The target is the endoribonuclease YbeY from Candidatus Magasanikbacteria.

Target sequence: MHQQQITRQIRTFCHRCRMQNRKCQRFNTLTDCMSRCTVYVTVLPFGISKKTIQQVVFFTLKKTGHEGSVSVHCIGEKRMRGLNRLHRGVDRPTDVLSFSALEGMPPVADPDETDIGDIFIAIPVIKRQAKRFGITFRDEFYRMLVHGVLHLVGYDHEQKNDAERMFFLQESIVKKIV

Starting minibinder sequence: SEEERVDRRLREIVRKLKEEFSEDLARRLIGILVSAYRLALRRGLGYEDALRAAVQIVRRSKEFEDERDKEAFARIV

Predicted starting complex, target first:
Amino acid sequence: MHQQQITRQIRTFCHRCRMQNRKCQRFNTLTDCMSRCTVYVTVLPFGISKKTIQQVVFFTLKKTGHEGSVSVHCIGEKRMRGLNRLHRGVDRPTDVLSFSALEGMPPVADPDETDIGDIFIAIPVIKRQAKRFGITFRDEFYRMLVHGVLHLVGYDHEQKNDAERMFFLQESIVKKIV
Amino acid sequence: SEEERVDRRLREIVRKLKEEFSEDLARRLIGILVSAYRLALRRGLGYEDALRAAVQIVRRSKEFEDERDKEAFARIV
């Protein structure tokens, strides 16, 4: 079975996948993929709704050719410091941490239910960075959210040329959101 | 401190970019600038070196289609 689930979802979310591979169980499906974004808030990102966060995530996944589930956690500095210490051995807060579920050896899963991972955003850190750079909190938050999604799907800035490509992609996506 | 001085310089550049260029171009230049500055600091560069590196990334970016805009950017930084 490979039906598009709801026509309107095609226009606002990532496409259902179409399988045109001869080895595929066509047969059974041309399954459209769906993305899902769950937003957990313990520190409010003032001026930004959960719906907007979901829309930014969906748009970024679509622009990078990915689909699946993402969780976004808007948190405080203390929790981010704890996460950064446990995960990277650094006992200080950072702005964004991404934990990709794609790096493991995932069980066989329905593509529509693929877990991409989690993004943790430290709202007080983002607010200070925006003030420091002379930009709005809204602009910095969107930039960091897009950045987090790009990391989840495998973009990296460890090499000089990779960082420049990631920044250009990031800004092309951010431009269409604001 | 060096941090405060360089951060003030960064904010001045951001302000001048908003004044000099269209909203769309300024936003893209600012986004690249602050992203590159943030990354350079995380890689352990000092504040002045981080700003200098970020400026160079913007300068060589493909965002400038007009030599006049490229020259205007050079005067700002």
């Amino acid at each position: 079975m490979h039906q598009q689930q709801i026509t309107r979802q095609i226009r606002t979310f990532c496409h259902r996948c179409r399988m045109q591979n001869r080895k595929c169980q066509r047969f059974n499906t041309l399954t459209d993929c769906m993305s899902r974004c769950t937003v957990y808030v313990t520190v409010l990102p003032f001026g930004i709704s959960k719906k907007t966060i979901q829309q930014v995530v969906f748009f970024t996944l679509k622009k990078t050719g990915h689909e699946g589930s993402v969780s976004v956690h808007c948190i405080g500095e203390k929790r981010m410091r704890g996460l950064n210490r446990l995960h990277r051995g650094v006992d200080r807060p950072t702005d964004v941490l991404s934990f990709s579920a794609l790096e493991g050896m995932p069980p066989v899963a329905d593509p529509d239910e693929t877990d991409i991972g989690d993004i943790f955003i430290a709202i007080p850190v983002i607010k200070r960075q925006a003030k420091r750079f002379g930009i709005t909190f809204r602009d910095e938050f969107y930039r960091m959210l897009v950045h987090g999604v790009l990391h989840l799907v495998g973009y990296d800035h460890e090499q000089k040329n990779d960082a420049e490509r990631m920044f250009f992609l990031q800004e092309s996506i951010v431009k269409k959101i604001v | 401190s060096e941090e405060e001085r360089v951060d003030r310089r960064l904010r001045e550049i951001v302000r001048k970019l908003k004044e000099e260029f269209s909203e769309d171009l300024a936003r893209r230049l600012i986004g690249i600038l602050v992203s590159a500055y943030r990354l350079a600091l995380r890689r352990g560069l000092g504040y002045e070196d981080a700003l200098r590196a970020a400026v160079q990334i913007v300068r060589r970016s493909k965002e400038f289609e007009d030599e006049r805009d490229k020259e205007a950017f050079a005067r700002i930084v």

All structures and outcomes described here are computed predictions, and none has been tested by experiment.

Given L39->W in the binder's second helix, the first mutant is expected to surpass the starting design in binding the target. The leucine rests against target H157 and F167. Tryptophan keeps both, extends to K160 and A163, and hydrogen-bonds to the H157 backbone, a bond that binder R43 gives up. A large ring with its own hydrogen-bond donor appears to suit this partly polar surface. The mutant becomes the working design.

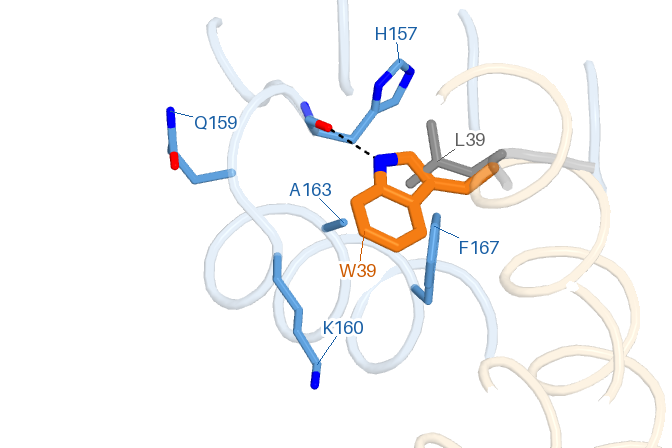
L39->W beside target H157, K160, A163 and F167, with the old side chain gray, the new one orange and target residues blue. Here and below, any dashes link polar atoms that lie close in one sampled model; the discussion ignores those that don't recur across predictions.

A36->F, one turn back along the helix, gives a better predicted binder. Alanine reaches only target F167, whereas phenylalanine also covers A163 and E164, probably burying more of that target helix. The mutation joins W39 in the working design.

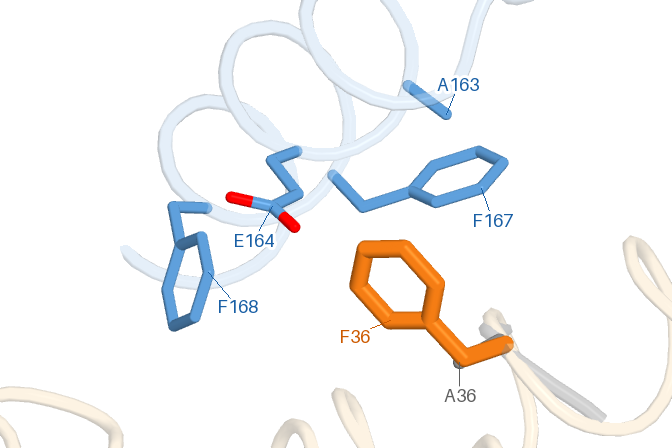
A36->F with target A163, E164, F167 and F168.

The complex bearing G31->M in helix 2 is likely far looser than that of the working design. The glycine only grazes target R143 and E171, and with methionine no reliable bound arrangement emerges. The helix may lie too close to the target here to admit a long side chain. G31 stays.

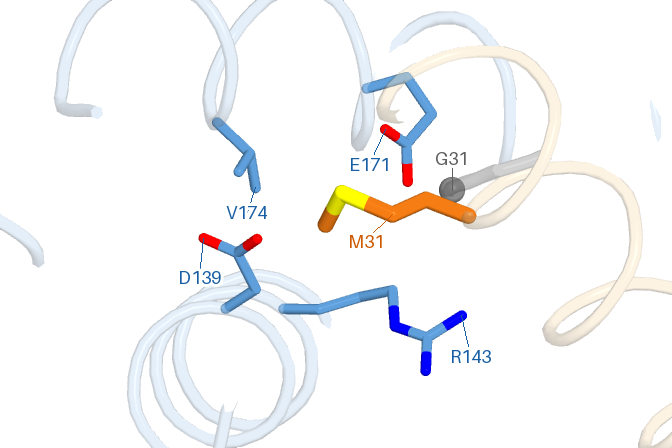
G31->M near target D139, R143, E171 and V174.

For V34->Y, also in helix 2, predicted affinity declines steeply from the working design. Valine sits against target F133. Tyrosine keeps that contact and adds hydrogen bonds to Q129 and E140, but binder R11 loses its packing against F133 and G134. The larger ring may disturb the fit nearby at a cost the new bonds cannot repay, and valine is retained.

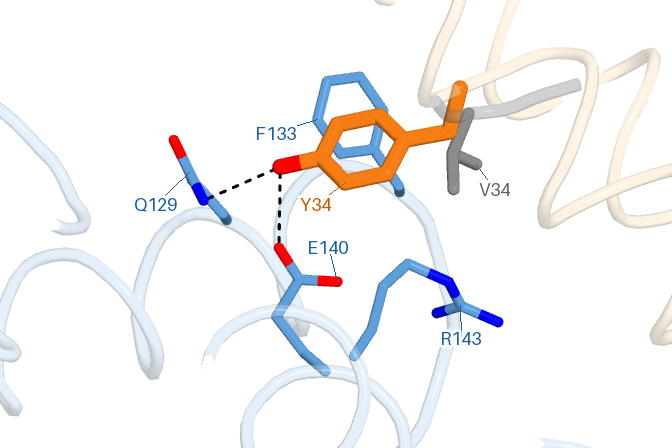
V34->Y among target Q129, F133, E140 and R143.

If R11->K is made in helix 1, the binder is predicted to bind less well. Arginine hydrogen-bonds to the backbone of target R132 and lies along R132, F133 and G134. Lysine bonds to the K131 backbone instead and packs only against R132. Since the charge is unchanged, arginine's reach and flat guanidinium group probably matter, and R11 remains.

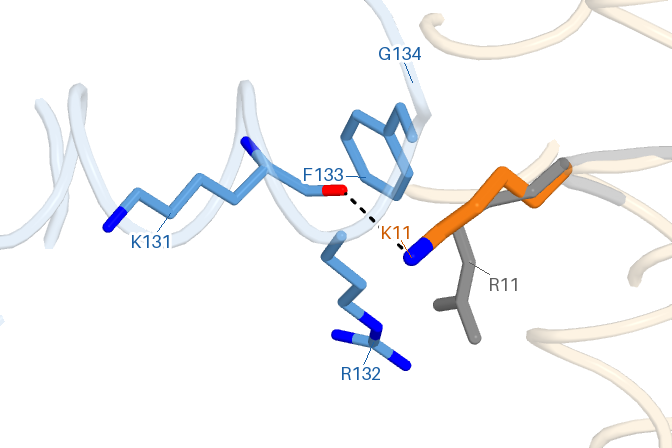
R11->K alongside target K131, R132, F133 and G134.

Given F36->E, the mutant is expected to fall far short of the working design. Glutamate touches target F167 but leaves A163 and E164. Binder W39 also loses target K160, and binder R43 its bond to the E158 backbone. A carboxylate is presumably unwelcome beside a nonpolar patch and the acidic E164, so the mutation is dropped.

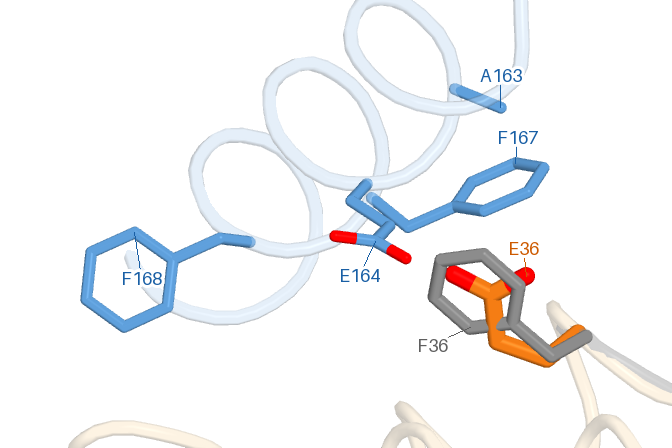
F36->E facing target A163, E164, F167 and F168.

R38->A, in helix 2, yields a much poorer predicted binder. Arginine forms salt bridges with target D95 and E140 and leans on M144. Alanine makes no lasting contact, and the bridge from binder R42 to D95 disappears too. The arginine appears to anchor the helix at this acidic site, and it is kept.

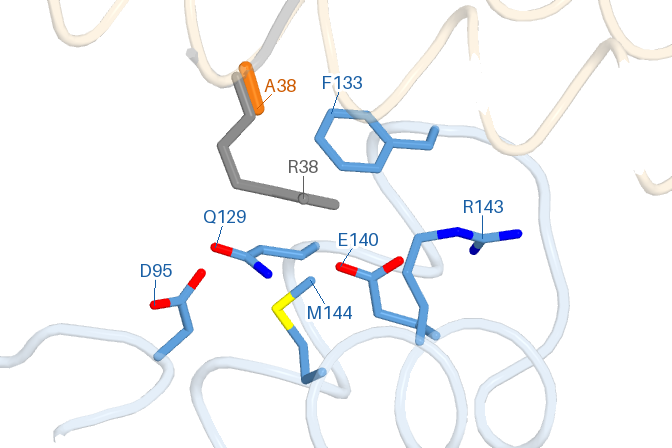
R38->A with target D95, E140, R143 and M144.

With L10->H in helix 1, the complex is likely much looser than with the working design. Histidine touches target F133, as leucine does, and adds a hydrogen bond to its backbone, while binder Q56 gains one to target K160. However, binder R11 no longer packs against R132 or F133, and binder K18 loses its bond to the G134 backbone. A polar ring seems to unsettle this helix's fit, and the mutant is set aside.

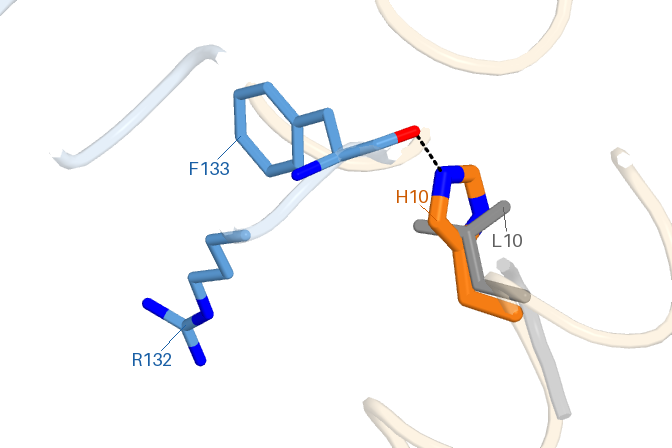
L10->H next to target R132 and F133.

Predicted affinity for I32->A, in helix 2, is below that of the working design. Isoleucine spans target F168 and E171, while alanine reaches only F168. Binder F36 and E63 gain contact with F168, and binder I57 with K160, but these shifts apparently do not replace the lost hydrophobic bulk. I32 is retained.

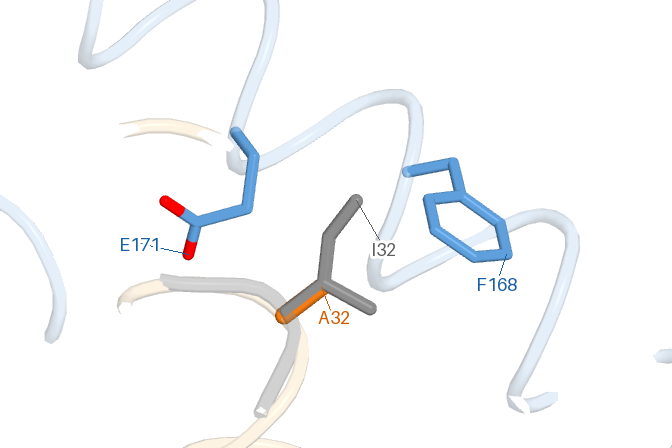
I32->A against target F168 and E171.

If L10->A is made, binding is expected to weaken. Alanine still touches target F133, but binder R11 loses target G134 and binder R38 loses M144. The penalty is milder than with histidine, which suggests that position 10 needs leucine's bulk and tolerates a small nonpolar group better than a polar ring. Leucine stays.

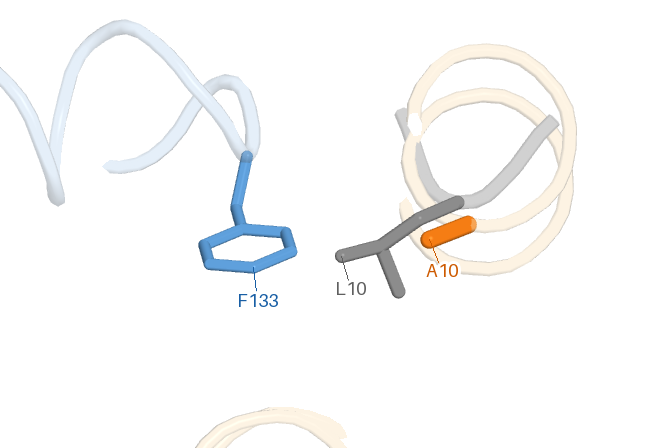
L10->A beside target F133.

Given G31->D, the mutant is expected to bind far less well than the working design. Where glycine lightly brushes target R143 and E171, aspartate leaves the complex without a dependable pose. Repulsion from E171 may contribute, but uncharged methionine also fares badly, so lack of room is the simpler inference. Glycine is again kept.

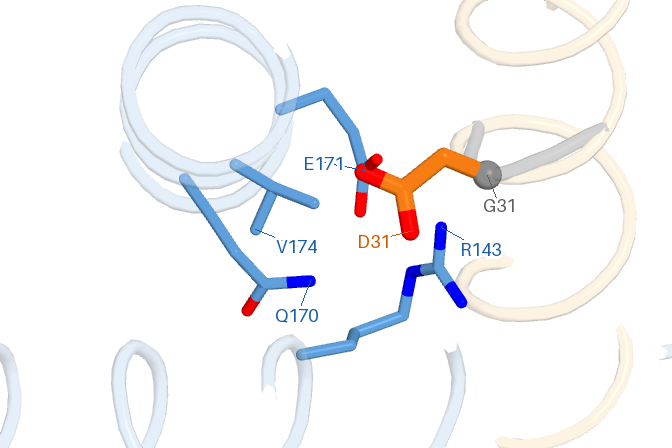
G31->D laid onto the earlier design's pose, near target R143, Q170, E171 and V174.

F36->I makes a worse predicted binder. Isoleucine holds target F167 but loses A163 and E164, although binder E63 picks up F168. It costs less than glutamate, so nonpolar character seems to help, while only phenylalanine among the residues tried covers the whole patch. F36 remains.

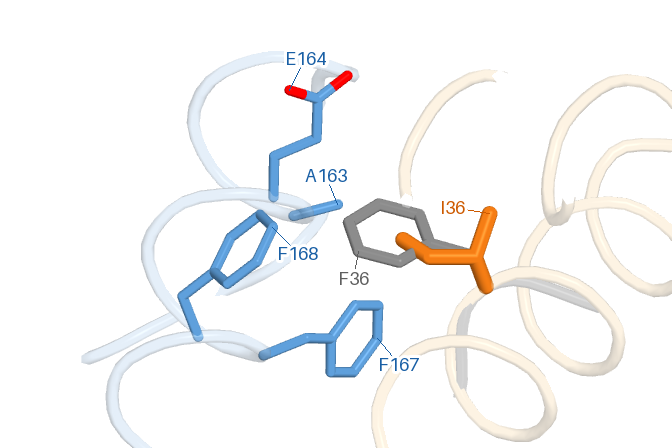
F36->I with target A163, E164, F167 and F168.

The complex carrying R38->M is likely far looser than that of the working design. Methionine contacts target F133 in place of arginine's partners D95, E140 and M144, and binder R11 loses target G134. Together with the alanine mutant, this suggests that a long side chain is insufficient without the positive charge. The mutation is not adopted.

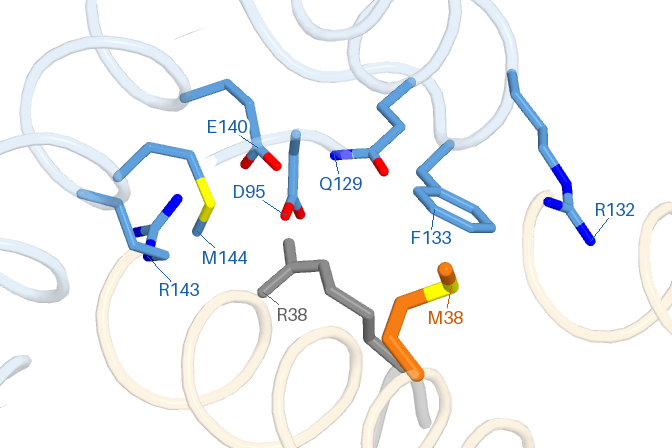
R38->M among target D95, F133, E140 and M144.

For W39->L, which restores the starting residue with F36 now present, predicted affinity drops sharply. Leucine keeps target H157 and F167 but gives up K160, A163 and the hydrogen bond to the H157 backbone. Binder R43 recovers that bond, while binder R28 loses its packing against target K175. Phenylalanine at 36 evidently cannot stand in for the tryptophan, which stays.

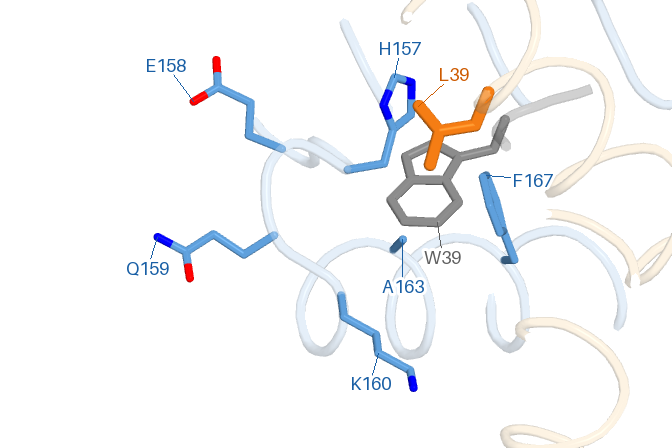
W39->L beside target H157, K160, A163 and F167.

If R28->F is made in helix 2, the binder is predicted to bind better. Arginine lies against target K175, bringing like charges together. Phenylalanine settles instead on F168, E171 and S172. Both relief of repulsion and new packing may contribute, and this mutant cannot separate them. It becomes the working design.

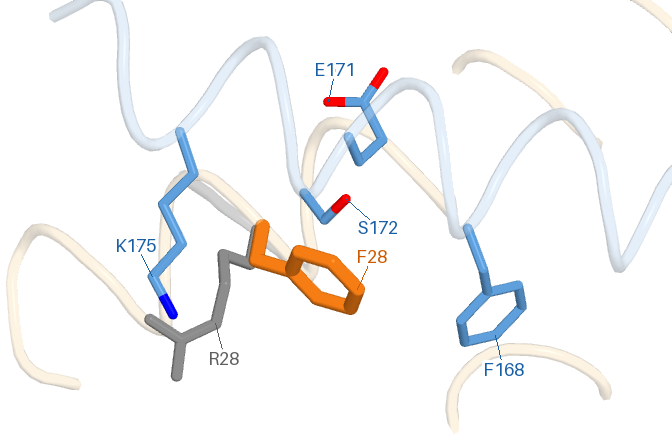
R28->F with target F168, E171, S172 and K175.

The best design overall carries R28->F, A36->F and L39->W. It is predicted to bind far better than the starting design, with a confidently modelled interface.

Final minibinder sequence: SEEERVDRRLREIVRKLKEEFSEDLARFLIGILVSFYRWALRRGLGYEDALRAAVQIVRRSKEFEDERDKEAFARIV

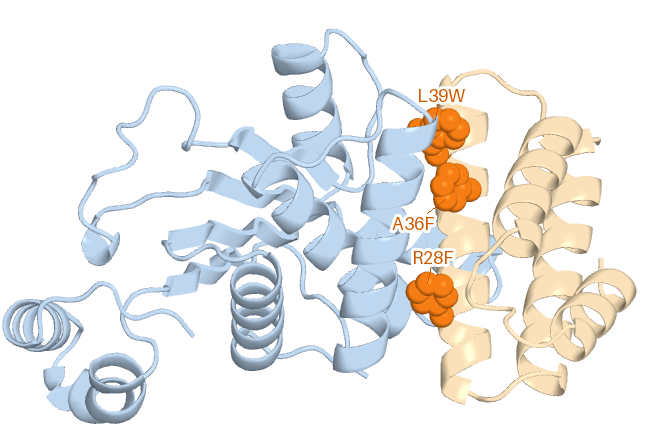
The whole final complex, with the target pale blue, the binder pale orange and the side chains that differ from the start as orange spheres.

The predictions favor a binder whose second helix lays large nonpolar side chains along the target surface from H157 to S172. Tryptophan at binder position 39 combines packing with a backbone hydrogen bond, phenylalanines at 36 and 28 meet the region around target F167 and F168, and isoleucine at 32 fills in between them. The same helix is best served by arginine at 38, paired with target D95 and E140, and by glycine at 31. Around target F133, the preferred binder residues are leucine at 10, a compact valine at 34 and arginine at 11, which also bonds to the target backbone.

The predictions argue against adding a side chain at binder position 31, a bulky ring at 34, a polar ring at 10 or an acid at 36. They also disfavor removing the charge at 38, exchanging arginine for lysine at 11, shrinking 10, 32, 36 or 39, and probably placing a positive charge beside target K175. Extra hydrogen bonds are not expected to help when they come at the expense of neighboring contacts.